# Antibody side chains at the surface of a Bacteroidota RNA-binding protein

The target is an RNA-binding protein from Bacteroidota, possibly a single domain of it: MRLMVSSLPADFDKYALQRLFSPFGWVSFAKVYYDPITMRSTRKGLVEMEDPAQARAAMEALQGRMLGQNPLKIKEAKEKQ

The starting antibody Fv, with heavy (H:) and light (L:) chains each numbered sequentially (unprefixed residues are the target's): VH: QVQLVQSGSELKKPGASVKVSCKASEYTFTTGFMNWVKQAPGQGFEWMGWIFRGGSLRTYAQGFTGRFVFSLDTSVSTAYLQISSLKAEDTATYYCANYVKGGALYWGQGTTVTVSS VL: DVVMTQTPPSLPVNPGEPASISCRSSQSLSQLYPDTLLHWYLQKPGQSPQLLIYKVSNRASGVPDRFSGSGSGTDFTLKISWVEAEDVGVYFCSQTNVAPYTFGGGTKLEIK

The two are predicted to dock like this:
Amino acid sequence: MRLMVSSLPADFDKYALQRLFSPFGWVSFAKVYYDPITMRSTRKGLVEMEDPAQARAAMEALQGRMLGQNPLKIKEAKEKQ
Amino acid sequence: QVQLVQSGSELKKPGASVKVSCKASEYTFTTGFMNWVKQAPGQGFEWMGWIFRGGSLRTYAQGFTGRFVFSLDTSVSTAYLQISSLKAEDTATYYCANYVKGGALYWGQGTTVTVSS
Amino acid sequence: DVVMTQTPPSLPVNPGEPASISCRSSQSLSQLYPDTLLHWYLQKPGQSPQLLIYKVSNRASGVPDRFSGSGSGTDFTLKISWVEAEDVGVYFCSQTNVAPYTFGGGTKLEIK
């Protein structure tokens, strides 16, 4: 199950994103998107978890959390973003 | 490169409480996760969980969800592990640990807590 | 939980001899592409653990090149091309791919 995550802290990389989700289960893929011109984080990422139940538990626990200046937003990525 | 300095060893009676401190560099403390790890005498390591900067997001491994509390004081760049209602089985060395390159851990020097009647 | 099985539990060696330590995970550690978050530490007597190898094969800063790591999937190896007296201690592998993070049971390296 793939999750789109936004409002990440600006200093989060793929490892920090994986750490955030790892308490809920196996993270099979984690990526943070960077602006190709400025090389700064877009504060958006993608997380893939093998078990959909674990992914839904992560969404429920993390939705709206204040890790940076804005509440974390998480949605299921059912279509190409 | 990261420096983690823990509080001194403690001798406690069963039923007491202990609070272990872990002072980090300001850079490391404000950007990351602080892990806690237990090493019982003559035994391996058990990951206890982590606390994220800001202090409101915490995770505890199974077995550490009761009497164990992680906290932060960002004004002094210090993380804390508090253990309440101490039992003999809590006798161990407790490490704080930050993440470094590739998701590996950098460990503090350890704090030995001895629980003895 | 990912169980990390480490062999041997004790490794007596003569100075100048090679040493090899095996770490096996109960599940493949290839879940976070391309990175396998398998690390090796040394805990010298009376000291805290220090990082030797991160992500299977990357030597940490200041670690001599006689230490090397290899492996993939479920099977990982730490090699010491020649053992010195300062290498005495407990070696252990660890995974940070999935919580709870887990550790091998350790290998006590001793000089004969």
């Amino acid at each position: 199950m793939r999750l789109m995550v936004s409002s990440l802290p600006a200093d989060f990389d793929k490892y920090a994103l994986q750490r955030l989700f790892s308490p809920f289960g196996w993270v099979s893929f984690a990526k943070v998107y960077y602006d190709p011109i400025t090389m700064r984080s877009t504060r958006k990422g993608l997380v893939e978890m093998e078990d959909p139940a674990q992914a839904r538990a992560a969404m429920e626990a993390l939705q709206g959390r204040m890790l940076g200046q804005n509440p974390l937003k998480i949605k299921e990525a059912k279509e190409k973003q | 490169q990261v420096q983690l300095v823990q509080s001194g060893s403690e001798l406690k009676k069963p039923g007491a409480s202990v609070k272990v401190s872990c002072k980090a560099s300001e850079y490391t403390f404000t950007t990351g996760f602080m892990n806690w790890v237990k090493q019982a005498p003559g035994q391996g390591f058990e990951w206890m969980g982590w606390i994220f900067r800001g202090g409101s997001l915490r995770t505890y491994a199974q077995g550490f969800t009761g009497r164990f509390v992680f906290s932060l004081d960002t004004s002094v760049s210090t993380a804390y592990l508090q253990i309440s209602s101490l039992k003999a089985e809590d006798t161990a060395t407790y490490y704080c640990a930050n993440y470094v390159k590739g998701g590996a851990l950098y460990w503090g020097q350890g704090t030995t807590v001895t629980v003895s009647s | 939980d990912v169980v990390m099985t480490q062999t041997p539990p004790s490794l007596p060696v003569n100075p100048g001899e090679p040493a090899s330590i095996s770490c096996r995970s109960s599940q493949s550690l290839s879940q976070l592409y391309p990175d396998t978050l398998l690390h090796w530490y040394l805990q010298k007597p009376g000291q805290s653990p220090q990082l030797l190898i991160y992500k299977v094969s990357n030597r940490a800063s200041g670690v001599p090149d006689r230490f090397s790591g290899s492996g993939s999937g479920t099977d990982f190896t730490l090699k010491i091309s020649w053992v010195e007296a300062e290498d005495v201690g407990v070696y252990f592998c660890s995974q940070t791919n999935v919580a709870p993070y887990t550790f091998g049971g350790g290998t006590k390296l001793e000089i004969k």

All structures and binding outcomes here come from prediction, and none has been measured.

## Step 1

What does H:Phe33→Leu + H:Phe52→Leu + L:Lys55→Arg do to the starting design, our first reference?

Computed binding goes down sharply. H:Phe33 in CDR-H1 and H:Phe52 in CDR-H2 both rest against Phe12 of the target. The smaller leucines lose that contact and meet Leu20 instead, while L:Arg55 in CDR-L2 keeps the lysine's hydrogen bond to Tyr15. The broken aromatic cluster is the likeliest cause, though the changes are not tested separately.

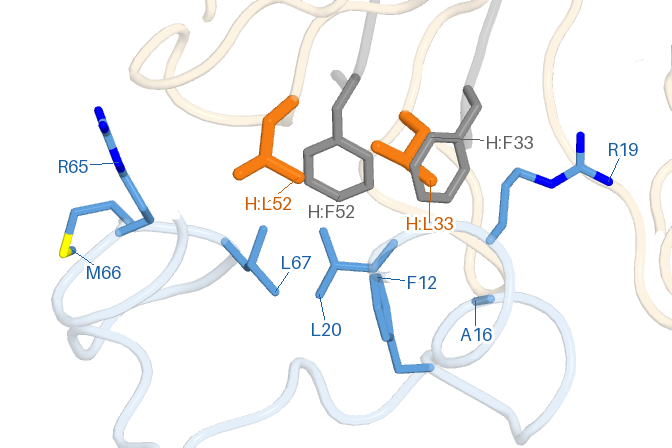
H:Phe33→Leu and H:Phe52→Leu near Phe12, Arg19, Leu20 and Leu67, with old side chains gray, new ones orange and target residues blue. The close-ups each come from a single predicted structure, whose polar contacts are dashed; the text goes by what most predictions agree on, which may be fewer bonds.

## Step 2

How does H:Phe52→Ala + L:Leu29→Phe + L:Asn97→His compare with the reference?

It ranks far lower. The complex cannot be placed reliably, so only the old contacts offer clues. Alanine removes the ring that lies against Phe12 and Leu67. The other changes add bulk in CDR-L1 near Trp26, and in CDR-L3 where the backbone of L:Asn97 bonds to Gln18. Any of the three could contribute.

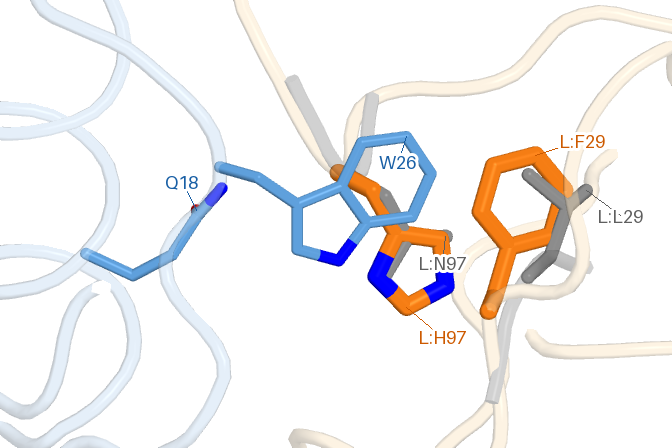
L:Asn97→His and L:Leu29→Phe beside Gln18 and Trp26, with the variant overlaid on the reference pose.

## Step 3

What follows from L:Leu32→Tyr + L:Tyr33→Arg, both in CDR-L1?

Predicted binding is essentially unchanged, and the reference stays. L:Tyr32 gives up the leucine's packing on Gln18 and Ala30 to lean on Trp26, perhaps an even exchange. L:Arg33 only grazes the target around Ser28, much as the tyrosine does.

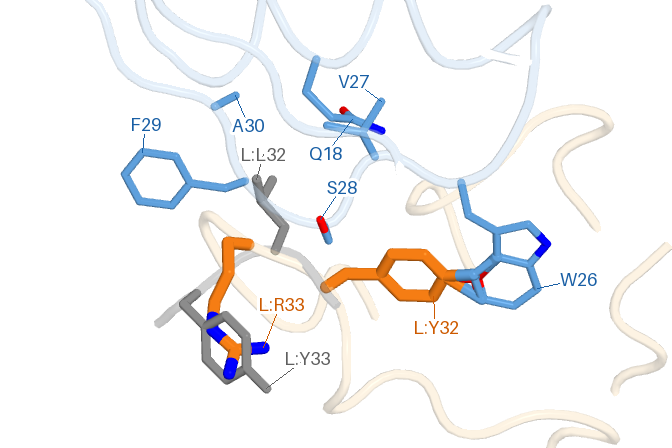
L:Leu32→Tyr and L:Tyr33→Arg near Gln18, Trp26, Ser28 and Ala30.

## Step 4

Where does H:Tyr99→Lys + L:Lys55→Gly rank?

Far below the reference, and the model settles on no dependable arrangement. H:Tyr99 in CDR-H3 lies against Arg19, and an aromatic ring suits arginine, whereas lysine brings a like charge. Glycine also removes the hydrogen bond from L:Lys55 to Tyr15. Both are plausible costs.

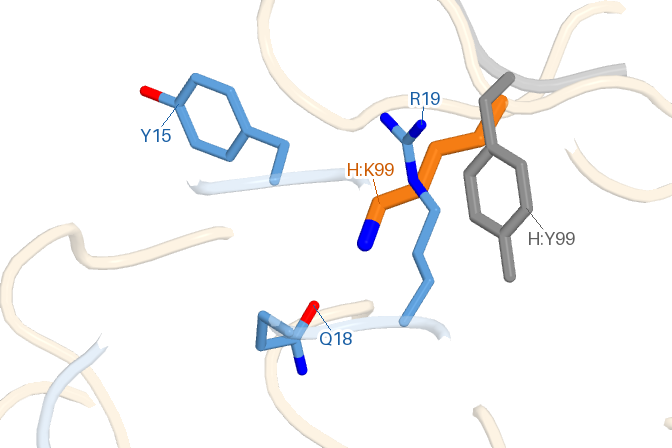
H:Tyr99→Lys near Tyr15, Gln18 and Arg19, superimposed on the reference pose.

## Step 5

What is the effect of H:Phe52→Pro + H:Leu57→Gly + L:Val98→Ile?

Predicted binding is greatly reduced, and the docking is uncertain. In the reference, H:Phe52 and H:Leu57 together cover Phe12, Leu62, Arg65 and Leu67. Proline and glycine strip away much of that hydrophobic cover and may reshape CDR-H2. Lengthening L:Val98 beside Trp26 looks milder, but its share is unknown.

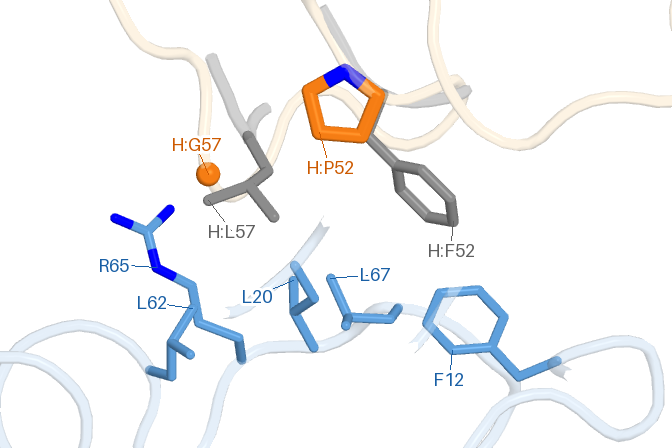
H:Leu57→Gly and H:Phe52→Pro facing Phe12, Leu62, Arg65 and Leu67, overlaid on the reference pose.

## Step 6

How does the design respond to H:Phe33→Glu + H:Thr59→Val?

It is inferior by the score. H:Glu33 forms a salt bridge with Arg19 but loses the ring's packing on Phe12 and Ala16. H:Val59 in CDR-H2 touches Pro23 just as threonine does. The inference is that a charge pair does not make up for hydrophobic contact at this site.

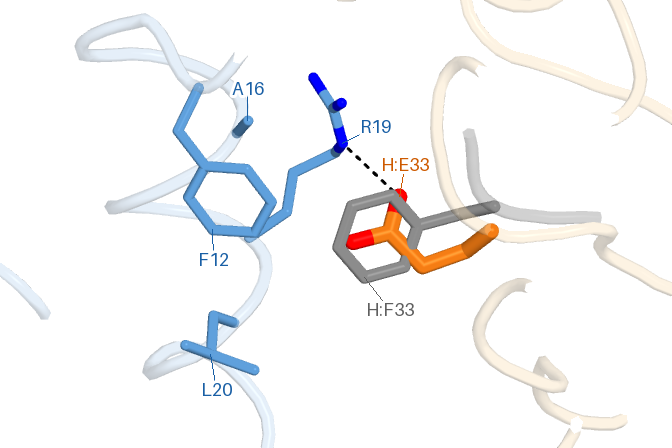
H:Phe33→Glu among Phe12, Ala16, Arg19 and Leu20.

## Step 7

What happens with H:Phe33→Ile + L:Asn97→Arg + L:Val98→Pro?

Computed binding goes down steeply, and no trustworthy complex emerges. Isoleucine is hydrophobic but lacks the flat ring that spans Phe12, Ala16 and Arg19. Arginine and proline may also disturb CDR-L3 where it meets Gln18 and Trp26. The causes cannot be separated.

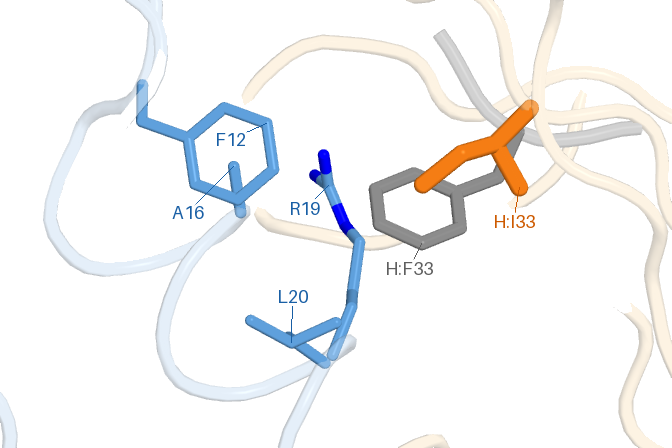
H:Phe33→Ile near Phe12, Ala16 and Arg19, superimposed on the reference pose.

## Step 8

How does H:Arg53→Lys + L:Pro34→Lys + L:Ala99→Val fare?

It ranks much lower, and its position on the target is unresolved. H:Arg53 in CDR-H2 pairs with Asp11, and lysine keeps the charge but not the reach or forked tip. L:Lys34 puts a positive charge near Lys14, and L:Val99 adds bulk near Ser22 and Pro23. These are only candidate explanations.

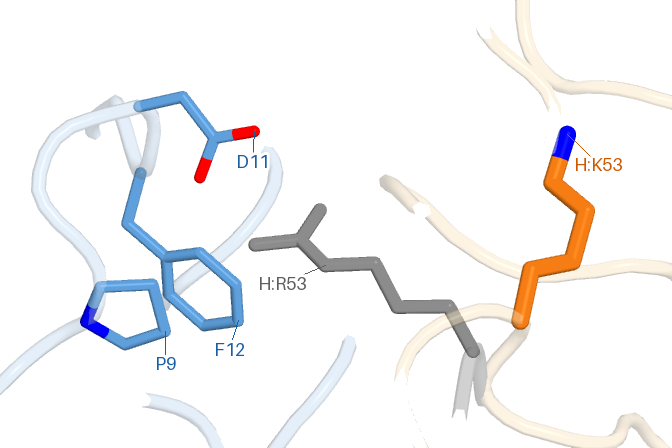
H:Arg53→Lys beside Pro9, Asp11 and Phe12, overlaid on the reference pose.

## Step 9

What does the pair H:Leu57→Ala + L:Asp35→Met do?

Predicted binding is heavily reduced. Alanine scarcely reaches Arg65 and Leu67 and loses Leu62. In CDR-L1, methionine packs against Tyr15 and Gln18 but cannot replace the aspartate's salt bridge to Lys14 or its hydrogen bond to Tyr15. Both chains give up contacts, and both losses may matter.

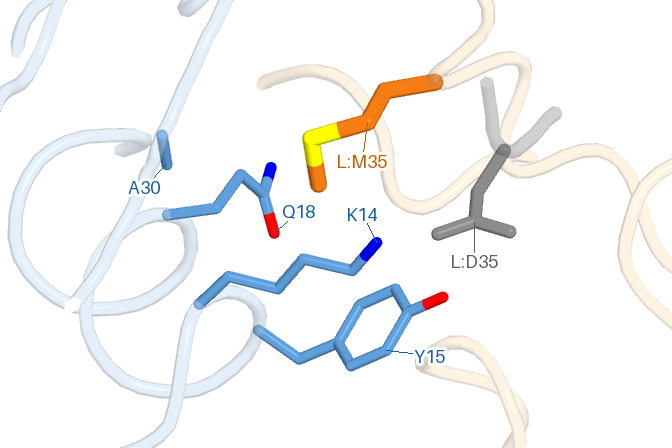
L:Asp35→Met near Lys14, Tyr15, Gln18 and Ala30.

## Step 10

How does H:Arg53→Leu + H:Leu57→Phe + L:Lys55→Leu score?

It is inferior to the reference. H:Phe57 reaches Leu20 and Phe24, though it leaves Leu67. The new leucines give up the salt bridge to Asp11 and the hydrogen bond to Tyr15. H:Thr31 picks up a hydrogen bond to Asp11, but the gains apparently fall short of the losses.

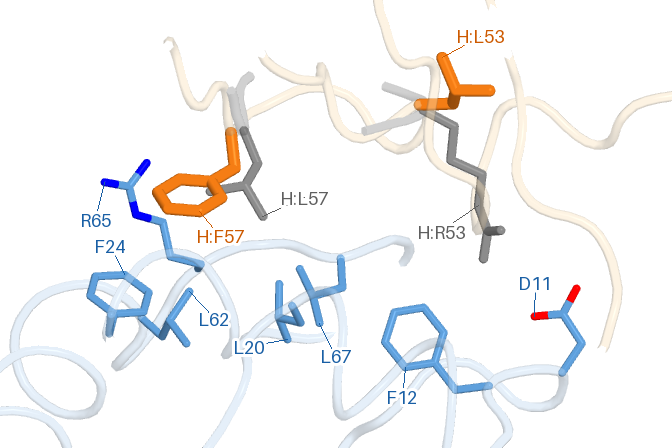
H:Leu57→Phe and H:Arg53→Leu with Asp11, Leu20, Phe24, Leu62 and Leu67.

## Step 11

What comes of H:Thr31→Asn + L:Tyr33→Asp?

Computed binding goes up, and this design becomes the reference. In CDR-H1, H:Thr31 has no stable contact, whereas the longer asparagine hydrogen-bonds to Arg19 and the backbone of Asp11 and packs on Ala16.

L:Asp33 forms a salt bridge with Lys14, packs against Phe29 and makes a main-chain hydrogen bond with Ala30. L:Asp35 loses its hold on Lys14 and Tyr15, so the salt bridge changes hands. Two little-used positions now engage the target, and either or both may explain the gain.

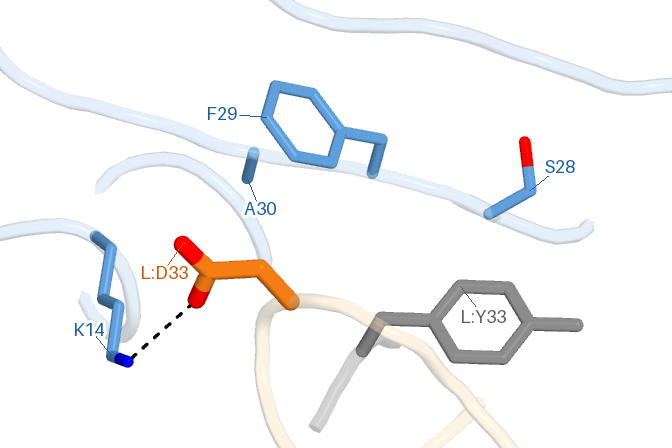
L:Tyr33→Asp beside Lys14, Ser28, Phe29 and Ala30.

## Step 12

How does H:Ser56→Asn + H:Tyr99→Leu + L:Asn97→Phe compare with the reference?

It ranks far lower, and the contacts do not explain why. H:Leu99 still meets Arg19, L:Phe97 retains the contacts with Gln18 and Trp26, and H:Asn56 gains a backbone hydrogen bond to Arg65. L:Leu29 does slip off Trp26. As in step 4, the ring beside Arg19 is gone, which is suggestive but inconclusive.

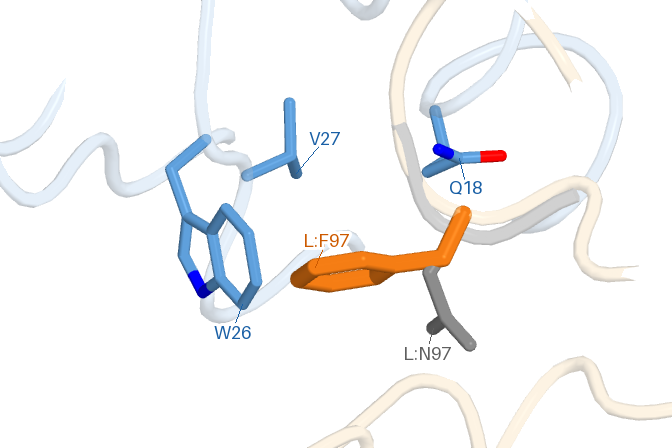
L:Asn97→Phe near Gln18, Trp26 and Val27.

## Step 13

What is the result of H:Thr59→Ser + L:Pro34→Tyr + L:Tyr101→Asn?

The score holds about level, so the reference is kept. L:Tyr34 retains the proline's packing and adds a hydrogen bond to the backbone of Lys14, whose salt bridge passes from L:Asp33 back to L:Asp35. H:Ser59 loosens the contact with Pro23, and L:Asn101 loses a faint touch on Arg19 and Ser22. Gains and losses seem to cancel.

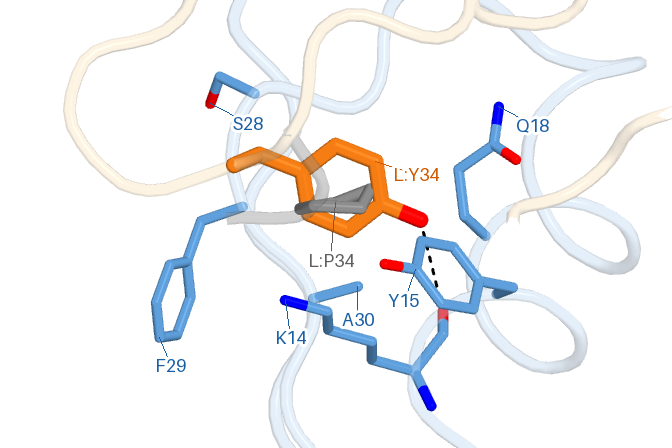
L:Pro34→Tyr among Lys14, Tyr15, Gln18 and Ala30.

## Step 14

Where does H:Leu57→Val + L:Ala99→Pro leave the design?

Predicted binding is about the same, and neither change is adopted. H:Leu57 sits only loosely against the target in this reference, and valine packs on Leu67. L:Pro99 settles against Ser22 and Pro23, while L:Thr96 loses its backbone bond to Gln18. A smaller branched hydrophobe appears acceptable at H:57, at least in this combination.

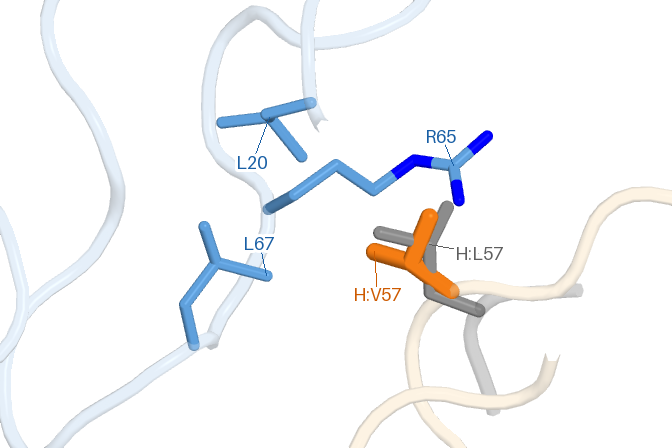
H:Leu57→Val near Leu20, Arg65 and Leu67.

## Step 15

What does H:Phe33→Met + H:Leu57→Asn produce?

Computed binding goes down a long way. H:Asn57 gains hydrogen bonds to Arg65 and the backbone of Met66. H:Met33, however, merely brushes Arg19, where phenylalanine covers Phe12, Ala16, Arg19 and Leu20. Together with steps 1, 6 and 7, this points to a need for the ring, although the polar residue at H:57 may also cost something.

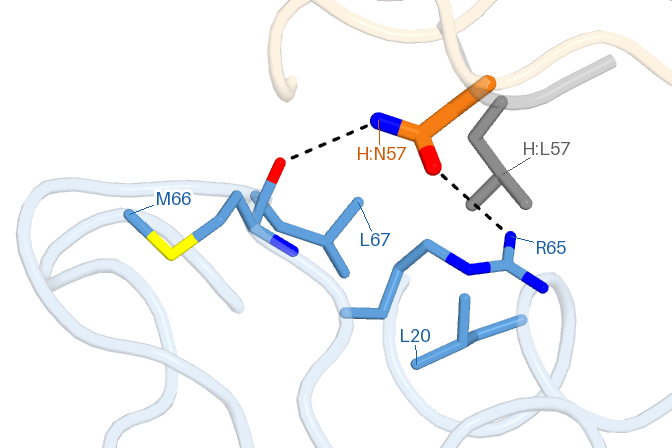
H:Leu57→Asn with Leu20, Arg65, Met66 and Leu67.

## Step 16

How does H:Arg53→Asp + L:Asp33→Trp rank?

Lower than the reference. H:Asp53 carries the same charge as Asp11 and makes no lasting contact. L:Trp33 keeps the packing on Phe29 and moves its main-chain bond from Ala30 to Ser28, but cannot pair with Lys14. Losing both salt bridges is a reasonable explanation.

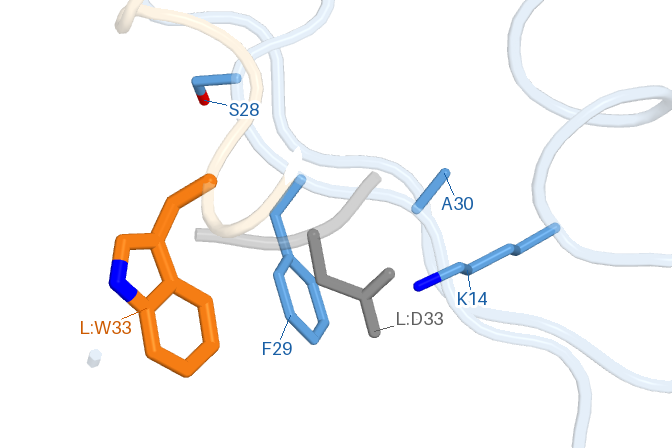
L:Asp33→Trp beside Lys14, Ser28, Phe29 and Ala30.

## Step 17

What follows from H:Asn31→Thr + L:Asp33→Tyr + L:Asp35→Asn?

The design is far inferior by the score. The first two changes undo step 11, and neither restored residue holds a contact. L:Asn35 only skims Tyr15, and with both aspartates gone, Lys14 has no acidic partner at either position. This fits a need for negative charge in CDR-L1, though the hydrogen bonds of H:Asn31 vanish too.

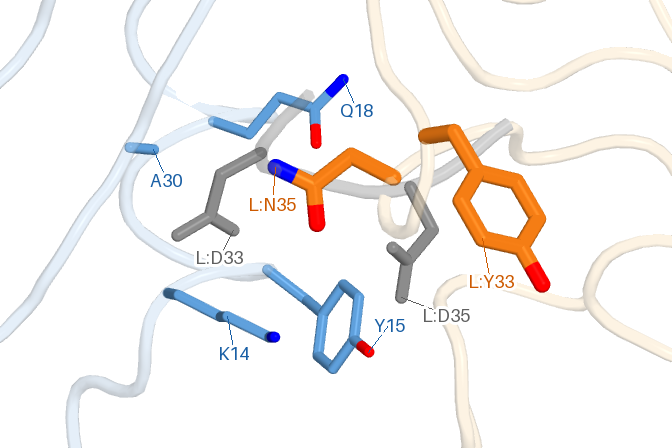
L:Asp33→Tyr and L:Asp35→Asn near Lys14, Tyr15 and Gln18, with the reference binder overlaid on the new pose.

## Step 18

What is the effect of L:Gln31→His + L:Leu32→Gly + L:Pro34→Val, all in CDR-L1?

Predicted binding is improved, making this the new reference. L:His31 keeps the packing on Trp26 and adds a hydrogen bond to Glu50. L:Val34 leaves Tyr15 and Ala30 for Val27, Ser28 and Phe29, while still touching Gln18. L:Gly32, like the leucine, hardly contacts the target.

Adding glycine and removing proline may let the loop settle along the target's strand, but no change is isolated. L:Asp33 now makes its main-chain bond with Ser28, and L:Asp35 again pairs with Lys14.

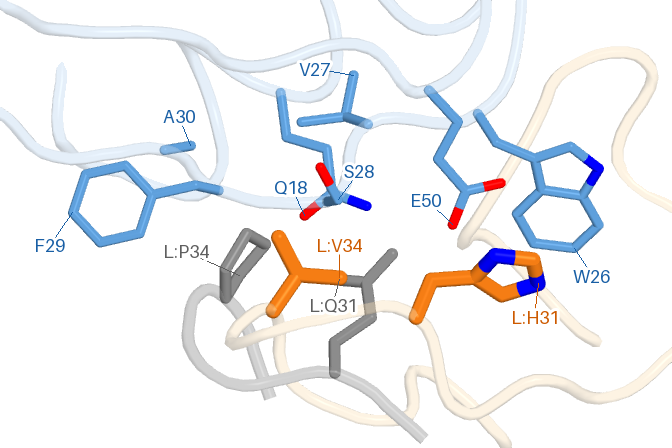
L:Pro34→Val and L:Gln31→His with Gln18, Trp26, Val27, Ser28, Phe29 and Glu50.

## What the predictions favor

The best design overall comes from step 18. It carries H:Thr31→Asn + L:Gln31→His + L:Leu32→Gly + L:Tyr33→Asp + L:Pro34→Val and ranks far higher than the start, with a confidently modelled interface.

Its sequence: VH: QVQLVQSGSELKKPGASVKVSCKASEYTFTNGFMNWVKQAPGQGFEWMGWIFRGGSLRTYAQGFTGRFVFSLDTSVSTAYLQISSLKAEDTATYYCANYVKGGALYWGQGTTVTVSS VL: DVVMTQTPPSLPVNPGEPASISCRSSQSLSHGDVDTLLHWYLQKPGQSPQLLIYKVSNRASGVPDRFSGSGSGTDFTLKISWVEAEDVGVYFCSQTNVAPYTFGGGTKLEIK

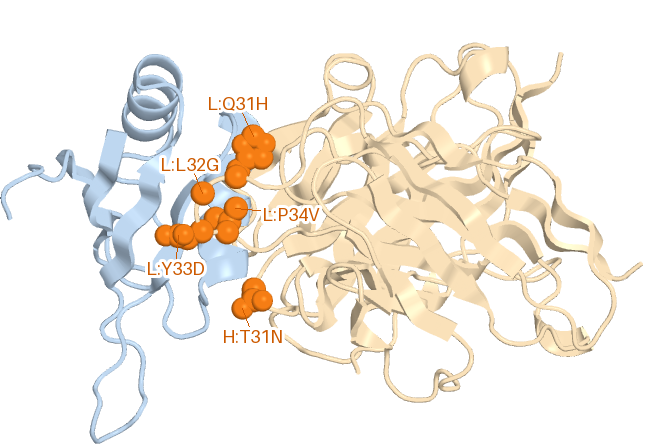
The final complex, with the target pale blue, the binder pale orange and side chains that differ from the start as orange spheres.

Every step combines changes, so these preferences are inferences. On the heavy chain, the predictions favor aromatic rings at H:33 and H:52 around Phe12, and at H:99 against Arg19. They also favor a branched hydrophobe at H:57 beside Leu67, arginine at H:53 for Asp11, and asparagine at H:31 to link Arg19 with the Asp11 backbone. H:Trp50, never varied, covers Pro23.

On the light chain, they favor an aspartate within reach of Lys14, supplied by L:33 or L:35, and a hydrogen-bonding partner for Tyr15 such as L:Lys55. The preferred CDR-L1 has histidine at L:31 between Trp26 and Glu50, glycine at L:32 and valine at L:34 against the strand. L:Asn97 and L:Val98 hold CDR-L3 against Gln18 and Trp26.

The predictions argue against replacing the heavy chain's contact rings with aliphatic or charged side chains, cutting H:57 down to alanine or glycine, giving up H:Arg53, or leaving Lys14 without an acidic partner.